A tyrosine on one of the target's helices sits in the middle of this binding site, with hydrophobic side chains and acidic residues around it. The target is an SMI1 / KNR4 family protein from Streptococcus, and the binder is a nanobody. Every structure and every change in binding described here comes from a computer prediction, with nothing measured.

Target sequence: MEQDIFGFEFPSFYHQFLLEWDEVDPYEIGDSGICLYAKEDLLERNETYQIEVDEPDFFMIGQEGDLAYFIKKNADDCIYENDLGALGSLEMQKVAATVYDFIDKVLEKRL

Starting nanobody: EVQLVESGGGVVQPGGSLRLSCAASGFALSDALGYWYRQAAGIERELIASIYSPLFILYVKSVKGRFTISRDNSENTMYLQMNSLRAEDTGLYYCATLGEDEDGGYPVQHWGQGTLVTVSS

Modelled complex:
């Protein structure tokens, strides 16, 4: 269960996306440069960037270089964005209503 | 009331083609995630394709390059074009959709009754 492994339950649409993309490789969104981490890499990526220290209410799910993407724990299905260098300082920016909306917007080049 | 009705199944020889249809009523397909699943005898139902938008479509490896999912929003109908069919594609094919319930809780999944595809010589 996600609670036992990650310490919270994933938003419903992100949980569903991970069922659909259950590959060991990250999901690369077209040719955008954005990737969403494979489920098995999520804990290591969040530990590496110290997300629990700087943004304990959020969980990192992907990135493009220093620009990172997050879900908010125990809140909604939305996708949030922040610069990795600004964690703890700048407010998280809501960029999509779900992970599916996010991917579609990136593919349509509307982000 | 949400309803999904599959059609287009039948008997076909290996290498043949079939086009499945999934007519939706009670909601707009453009507002939901659309899916095709299949179930062969003695195994669990498996996802084979999903569509969120024309740009965001996923296929499992076993059908990629042979099957095409699409939808026609004016007819509120989703399709599965199946080419280069193989004996292992035999099974009951279901369409499904996923959306949130009215309270924003867990996704609510709706299923059709299935259409049988038999690939045999």
């Amino acid at each position: 269960m996600e609670q036992d492994i990650f310490g919270f339950e994933f938003p419903s649409f992100y949980h569903q996306f991970l069922l659909e993309w259950d590959e060991v490789d990250p999901y690369e969104i077209g040719d955008s440069g954005i990737c969403l981490y494979a489920k098995e890499d999520l804990l290591e990526r969040n530990e590496t960037y110290q997300i629990e220290v700087d943004e304990p209410d959020f969980f990192m799910i992907g990135q493009e270089g220093d620009l990172a993407y997050f879900i908010k724990k125990n809140a909604d299905d939305c996708i949030y964005e922040n610069d990795l260098g600004a964690l703890g300082s700048l407010e998280m920016q809501k960029v999509a209503a779900t992970v599916y909306d996010f991917i579609d917007k990136v593919l349509e080049k509307r982000l | 009331e949400v309803q999904l009705v599959e059609s287009g199944g039948g008997v076909v020889q290996p290498g043949g083609s079939l086009r499945l249809s999934c007519a939706a009523s009670g909601f707009a397909l453009s507002d939901a995630l659309g899916y095709w699943y299949r179930q062969a005898a003695g195994i669990e139902r498996e996802l084979i394709a999903s569509i969120y938008s024309p740009l965001f479509i996923l296929y499992v490896k076993s059908v990629k390059g042979r099957f095409t999912i699409s939808r026609d929003n004016s007819e509120n109908t989703m399709y599965l074009q199946m080419n280069s069919l193989r004996a292992e594609d035999t099974g009951l094919y279901y369409c499904a959709t996923l959306g949130e319930d009215e309270d924003g809780g867990y996704p609510v999944q709706h299923w059709g009754q299935g259409t049988l595809v038999t690939v045999s010589s």

Numbering runs sequentially along each chain, with no antibody scheme. At the start, that tyrosine, target Y100, touches the binder's L33 in CDR1 and its Y52 and F56 in CDR2. CDR3 lies against target S12, F13 and Q16, while binder Y35 hydrogen-bonds to target Q16 and E20. Each round edits the incumbent, the best design so far, and is judged against it.

Round 1 tries G99W+G105S in CDR3, and computed binding drops sharply. The two glycines only graze target F13 and S12, respectively, and the variant has no reliable bound pose. Glycine allows tight spacing and unusual backbone angles, so the loop may struggle with one or both new side chains. The pair does not tell us which.

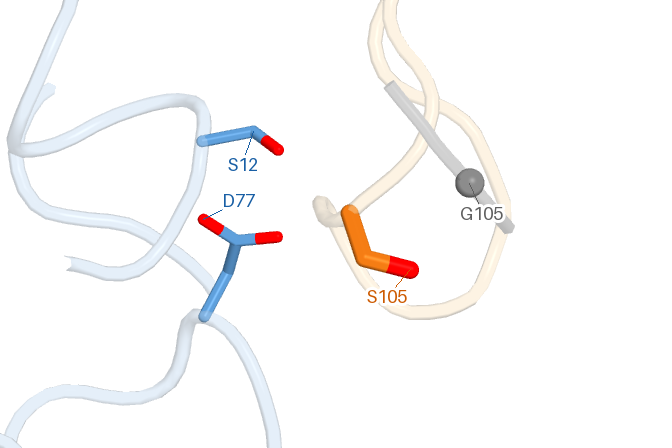
G105S near target S12 and D77, with the old side chain in gray, the new one in orange and target residues in blue. Each close-up shows one of several predicted models, with close polar atoms joined by dashes; the text counts only contacts that most of the models share.

Round 2 combines L33E in CDR1 with P107V in CDR3, for a large predicted loss. Binder L33 rests against target F13 and Y100, and P107 against target S12; the variant cannot be placed with confidence. A charge beside two aromatic rings could be costly, as could losing proline's rigidity.

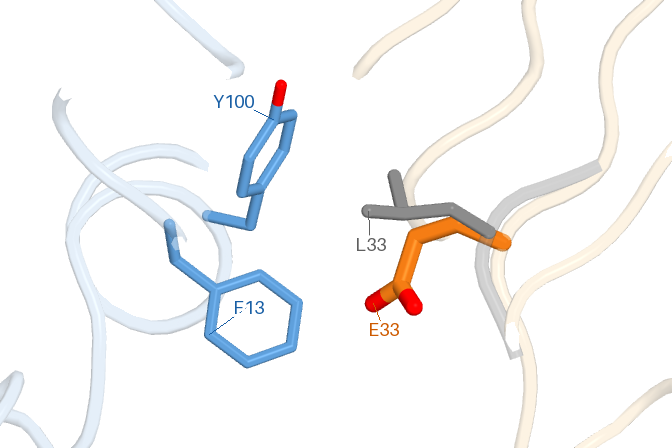
L33E beside target F13 and Y100.

In round 3, L33F is predicted to bind far worse. Phenylalanine keeps the position hydrophobic and might seem a natural partner for target F13 and Y100, yet no convincing complex emerges. The space that leucine occupies probably does not suit a larger, flat ring.

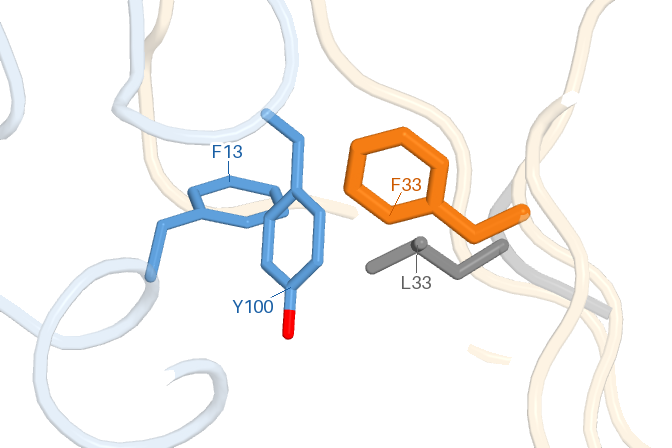
L33F with target F13 and Y100.

Round 4 makes the CDR3 replacement L98T, which underperforms badly in silico. Leucine lies against target Q16, whereas the threonine variant has no dependable pose. Threonine is shorter, more polar and branched next to the backbone, and any of these differences could spoil the fit.

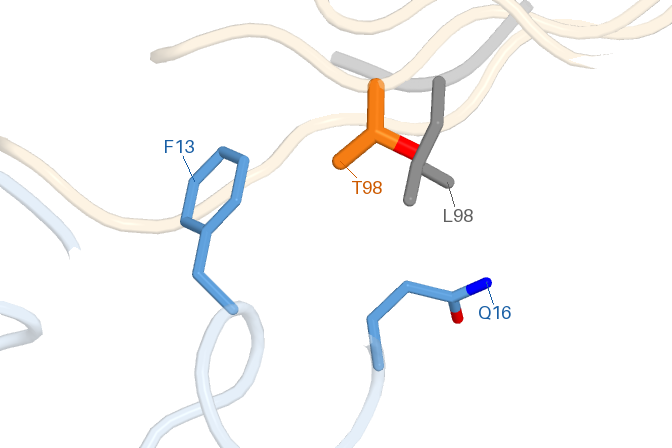
L98T near target F13 and Q16.

Round 5 puts L58K into CDR2, and it is predicted to be very harmful. The leucine only brushes target E20 and Y27, and lysine could in principle pair with the glutamate. Instead the docking becomes uncertain. Such light contacts do not explain the loss, though burying part of a charge might.

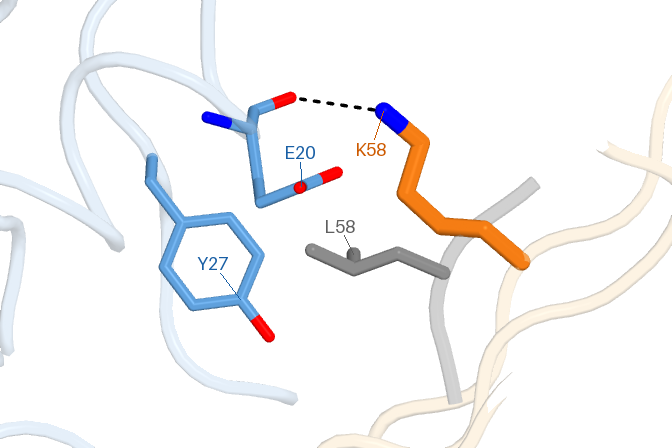
L58K beside target E20 and Y27.

With Y52F in round 6, computed binding goes steeply down. Binder Y52 lies across target Y100, D101 and D104, and removing just its hydroxyl leaves no trustworthy pose. That polar tip may suit the two aspartates, although no hydrogen bond from it is seen in the model.

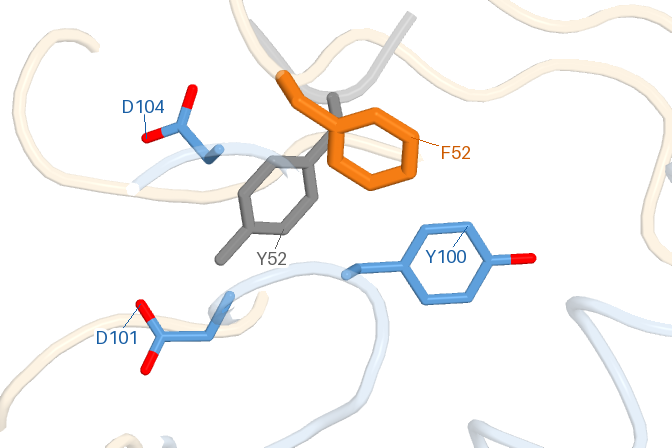
Y52F among target Y100, D101 and D104.

Round 7 tests P107S and brings a large predicted loss. The binder's proline sits against target S12, while the serine variant has no clear placement. Proline restricts the backbone, so it may hold CDR3 in shape as well as supplying a small nonpolar contact.

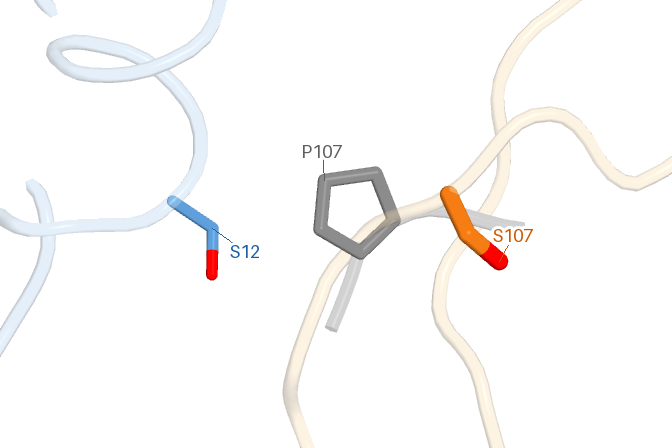
P107S next to target S12.

Round 8 introduces E100L in CDR3, which is predicted to bind better. The glutamate touches target F13; leucine keeps that contact and adds target T98. A hydrocarbon side chain is plausibly a better neighbor for the phenyl ring than a carboxylate. Elsewhere, binder L33 loses touch with target F13, and binder Y35 loses its hydrogen bonds to target Q16 and E20. The E100L design nonetheless becomes the incumbent.

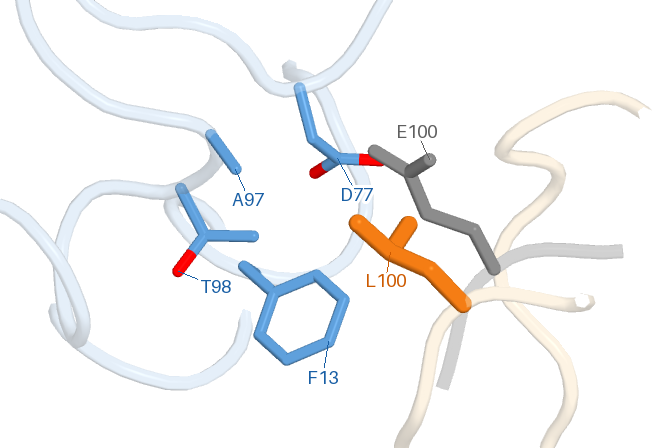
E100L with target F13, D77, A97 and T98.

Round 9 pairs Y52I+L58K in CDR2, and the variant greatly underperforms the incumbent in silico. Binder Y52 still covers target Y100, D101 and D104, and L58 now presses against target E20. Replacing both leaves the pose unresolved. L58K was already predicted to be harmful alone, so this says little about isoleucine.

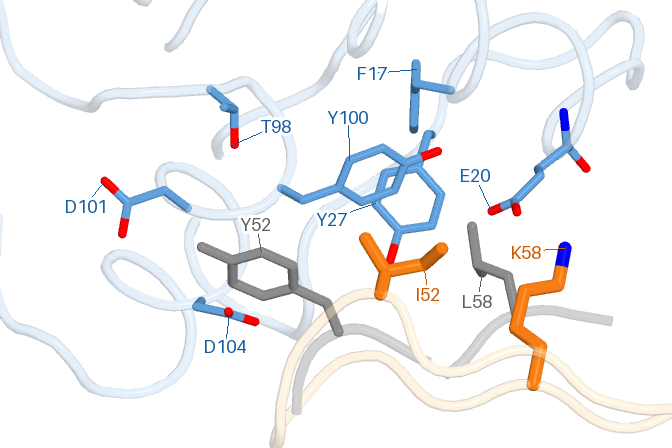
Y52I+L58K with target residues including E20, Y27, Y100, D101 and D104.

In round 10, L100W sends computed binding down. Tryptophan still meets target F13 but trades the contact with target T98 for one with D77. A bigger hydrophobic group is not automatically a better one, and leucine seems to fit the surface between F13 and T98 more neatly.

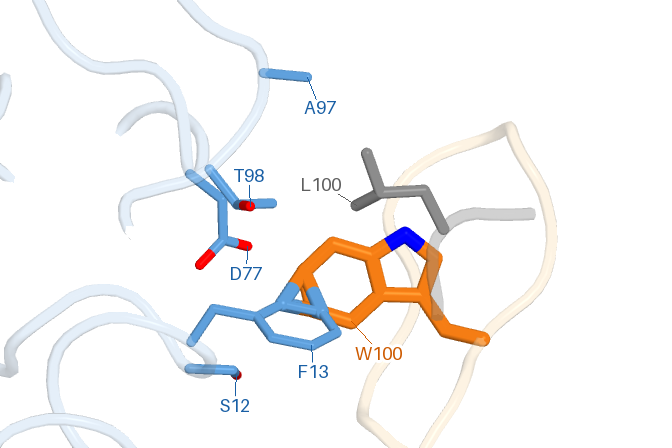
L100W near target F13, D77, A97 and T98.

Round 11 tries L98Q, a replacement predicted to be very harmful. In the incumbent, L98 reaches target S12, F13 and Q16, while glutamine manages only a glancing contact with Q16. Two glutamines could exchange hydrogen bonds, but nonpolar packing appears to matter more here.

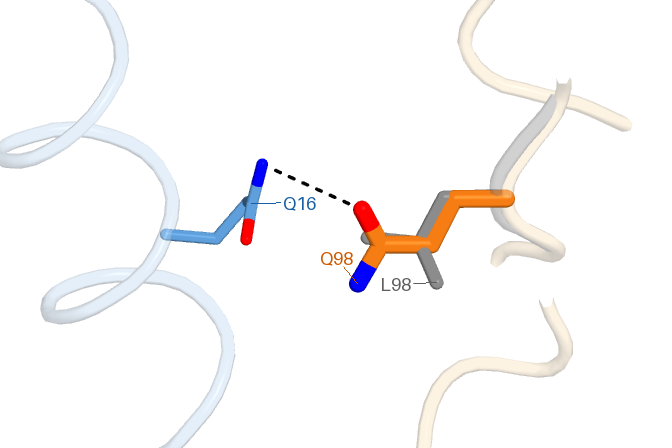
L98Q beside target Q16.

Round 12 makes G99H in CDR3, and computed binding goes up. Histidine, like glycine before it, only skims target F13, so the contacts do not explain the gain; an effect on loop shape is possible. The position evidently does not require glycine. H99 joins L100 in the incumbent.

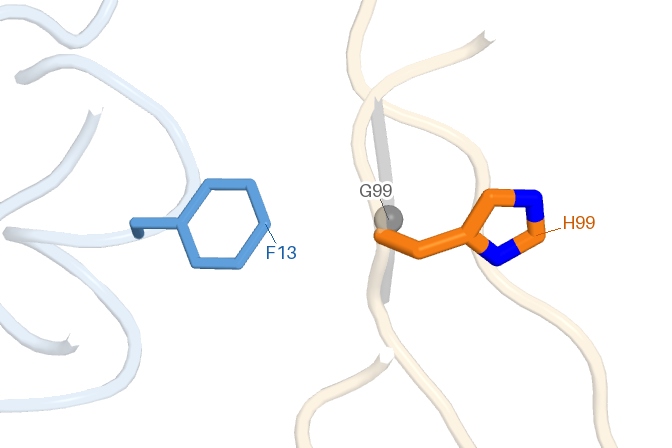
G99H near target F13.

L98I, in round 13, is predicted to bind much worse. Leucine contacts target F13 and Q16 in this incumbent, and its isomer yields no reliable complex. With size and hydrophobicity nearly unchanged, shape is the likely cause: isoleucine, like threonine, branches right beside the backbone.

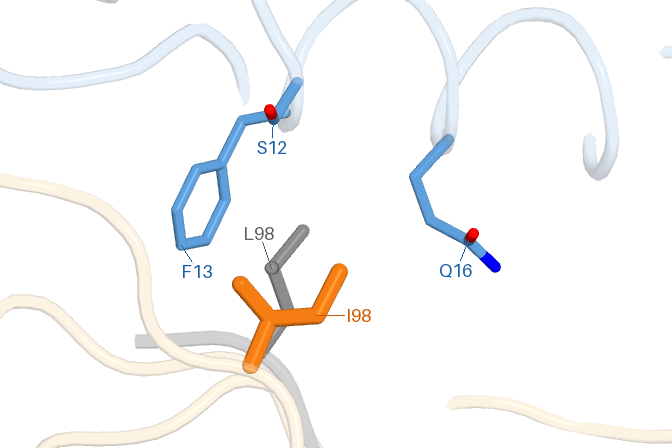
L98I with target S12, F13 and Q16.

Round 14 applies Y52R+L58P, with a large predicted loss. The incumbent's Y52 meets target Y100, D101 and D104, and its L58 meets target E20; the variant has no settled pose. Arginine might complement the aspartates, but it gives up the aromatic ring, and proline could distort the backbone. Their effects cannot be separated.

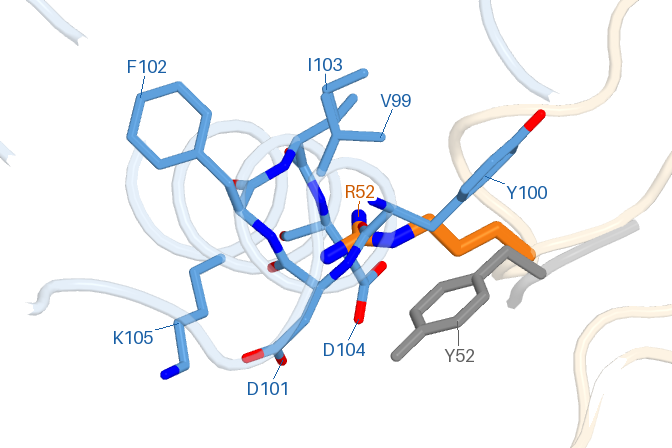
Y52R beside the target stretch that includes Y100, D101 and D104.

Round 15 combines F56L in CDR2 with E102P in CDR3, and the pair outperforms the incumbent in silico. Binder F56 touches target F17, Y100, I103 and L107, while leucine keeps only Y100 and I103. Binder position 102 has no persistent target contact before or after. The contacts alone do not account for the gain: a smaller side chain may let CDR2 settle, or proline may stiffen CDR3 while removing a negative charge near an acidic target. Neither replacement can take sole credit, and both are carried forward.

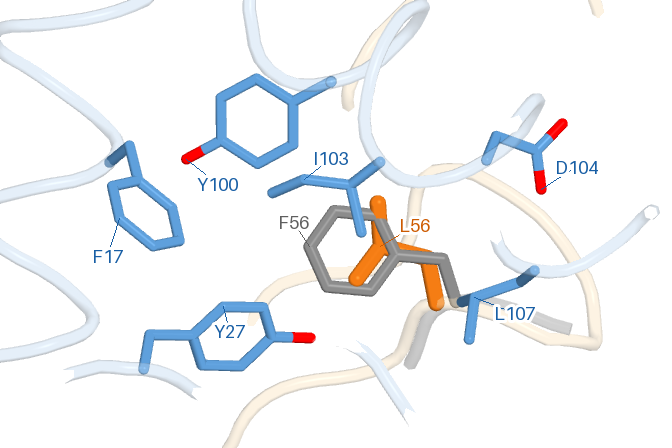
F56L with target residues including F17, Y100, I103 and L107.

Round 16 tests A28S in CDR1, which is predicted to be harmless, leaving computed binding about level. Neither alanine nor serine makes lasting contact with the target, so the added hydroxyl probably has little to act on. The incumbent keeps A28.

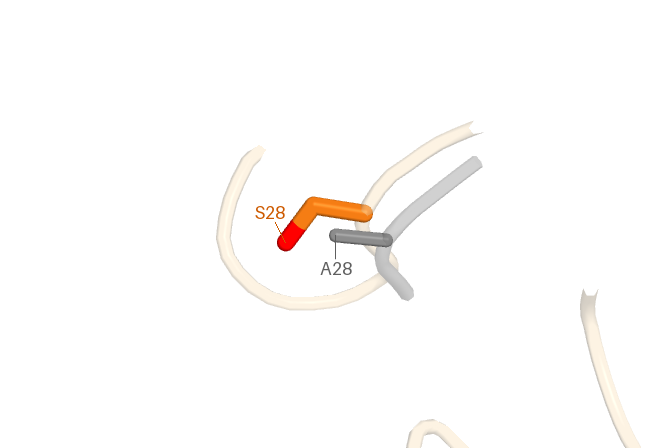
A28S, with no target residue close enough to draw.

In round 17, Y52I on its own drives computed binding far down. The tyrosine's contacts with target Y100, D101 and D104 give way to an uncertain pose. This time no second replacement clouds the result. Together with Y52F, it suggests that hydrophobicity alone is not enough at this partly acidic spot.

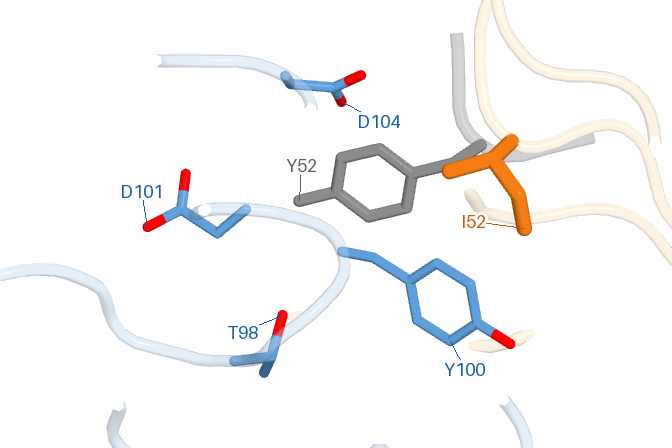
Y52I among target T98, Y100, D101 and D104.

Round 18 tries L33I, and the variant is predicted to bind worse. Leucine now lies against target Q16 and Y100; isoleucine keeps Y100 but swaps Q16 for F13. Moving the branch point seems to redirect the side chain into a less favorable fit.

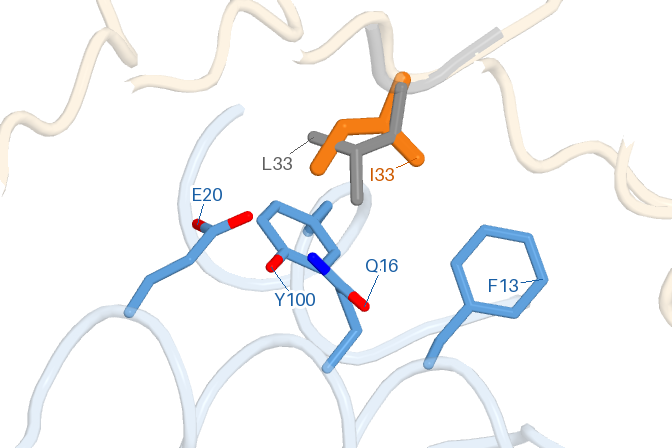
L33I near target F13, Q16, E20 and Y100.

Round 19 makes L33M, and the predicted loss is large. Methionine holds on to target Y100 but loses Q16. Binder Y35 gains a contact with target E20 and binder Y37 a hydrogen bond to target Q16, yet these do not compensate. A flexible, unbranched chain may fill this space less well than leucine.

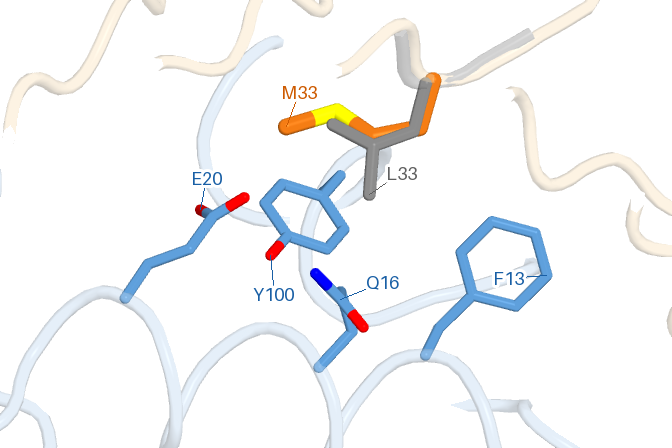
L33M with target F13, Q16, E20 and Y100.

The best design overall is the incumbent from round 15, which carries F56L+G99H+E100L+E102P. It has a confidently modelled interface and is predicted to bind far better than the starting nanobody.

Final sequence: EVQLVESGGGVVQPGGSLRLSCAASGFALSDALGYWYRQAAGIERELIASIYSPLLILYVKSVKGRFTISRDNSENTMYLQMNSLRAEDTGLYYCATLHLDPDGGYPVQHWGQGTLVTVSS

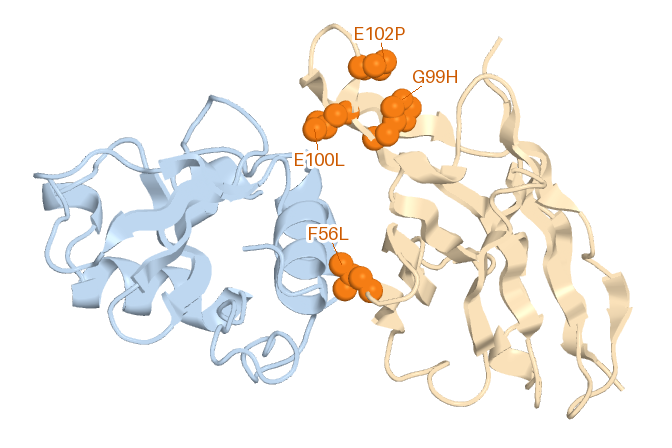
The whole final complex, with the target in pale blue, the binder in pale orange and the side chains that differ from the start as orange spheres.

Against this target, the predictions favor closely fitted leucines and one well-placed tyrosine. Binder Y52 spans target Y100, D101 and D104, and even phenylalanine is a poor substitute. Binder L33, against target Q16 and Y100, is preferred to isoleucine, methionine and phenylalanine. Binder L56 meets target Y100 and I103, although its benefit was only tested together with P102.

In CDR3, the predictions favor nonpolar cover for target F13. Binder L98 and P107 lie against target S12 and F13, while L100 extends to target A97 and T98 and does better than either glutamate or tryptophan. Histidine is preferred to glycine at binder position 99, for reasons the contacts leave open.

Around this core, binder L58 meets target F17, E20 and Y27, binder L47 meets target L19 and E20, and binder L55 meets target L107 and E108. The binder's S50 and S53 hydrogen-bond to target E20 and D104, respectively, and its K61 forms a salt bridge with target E23. Of these outer positions, only 58 was varied.

The predictions argue against putting lysine at 58 just because an acid is nearby, against polar side chains at 98 and 107, and against bulky rings at 33 and 100. They also warn against treating similar hydrophobic residues as interchangeable: at binder positions 33 and 98, they favor the particular shape of leucine.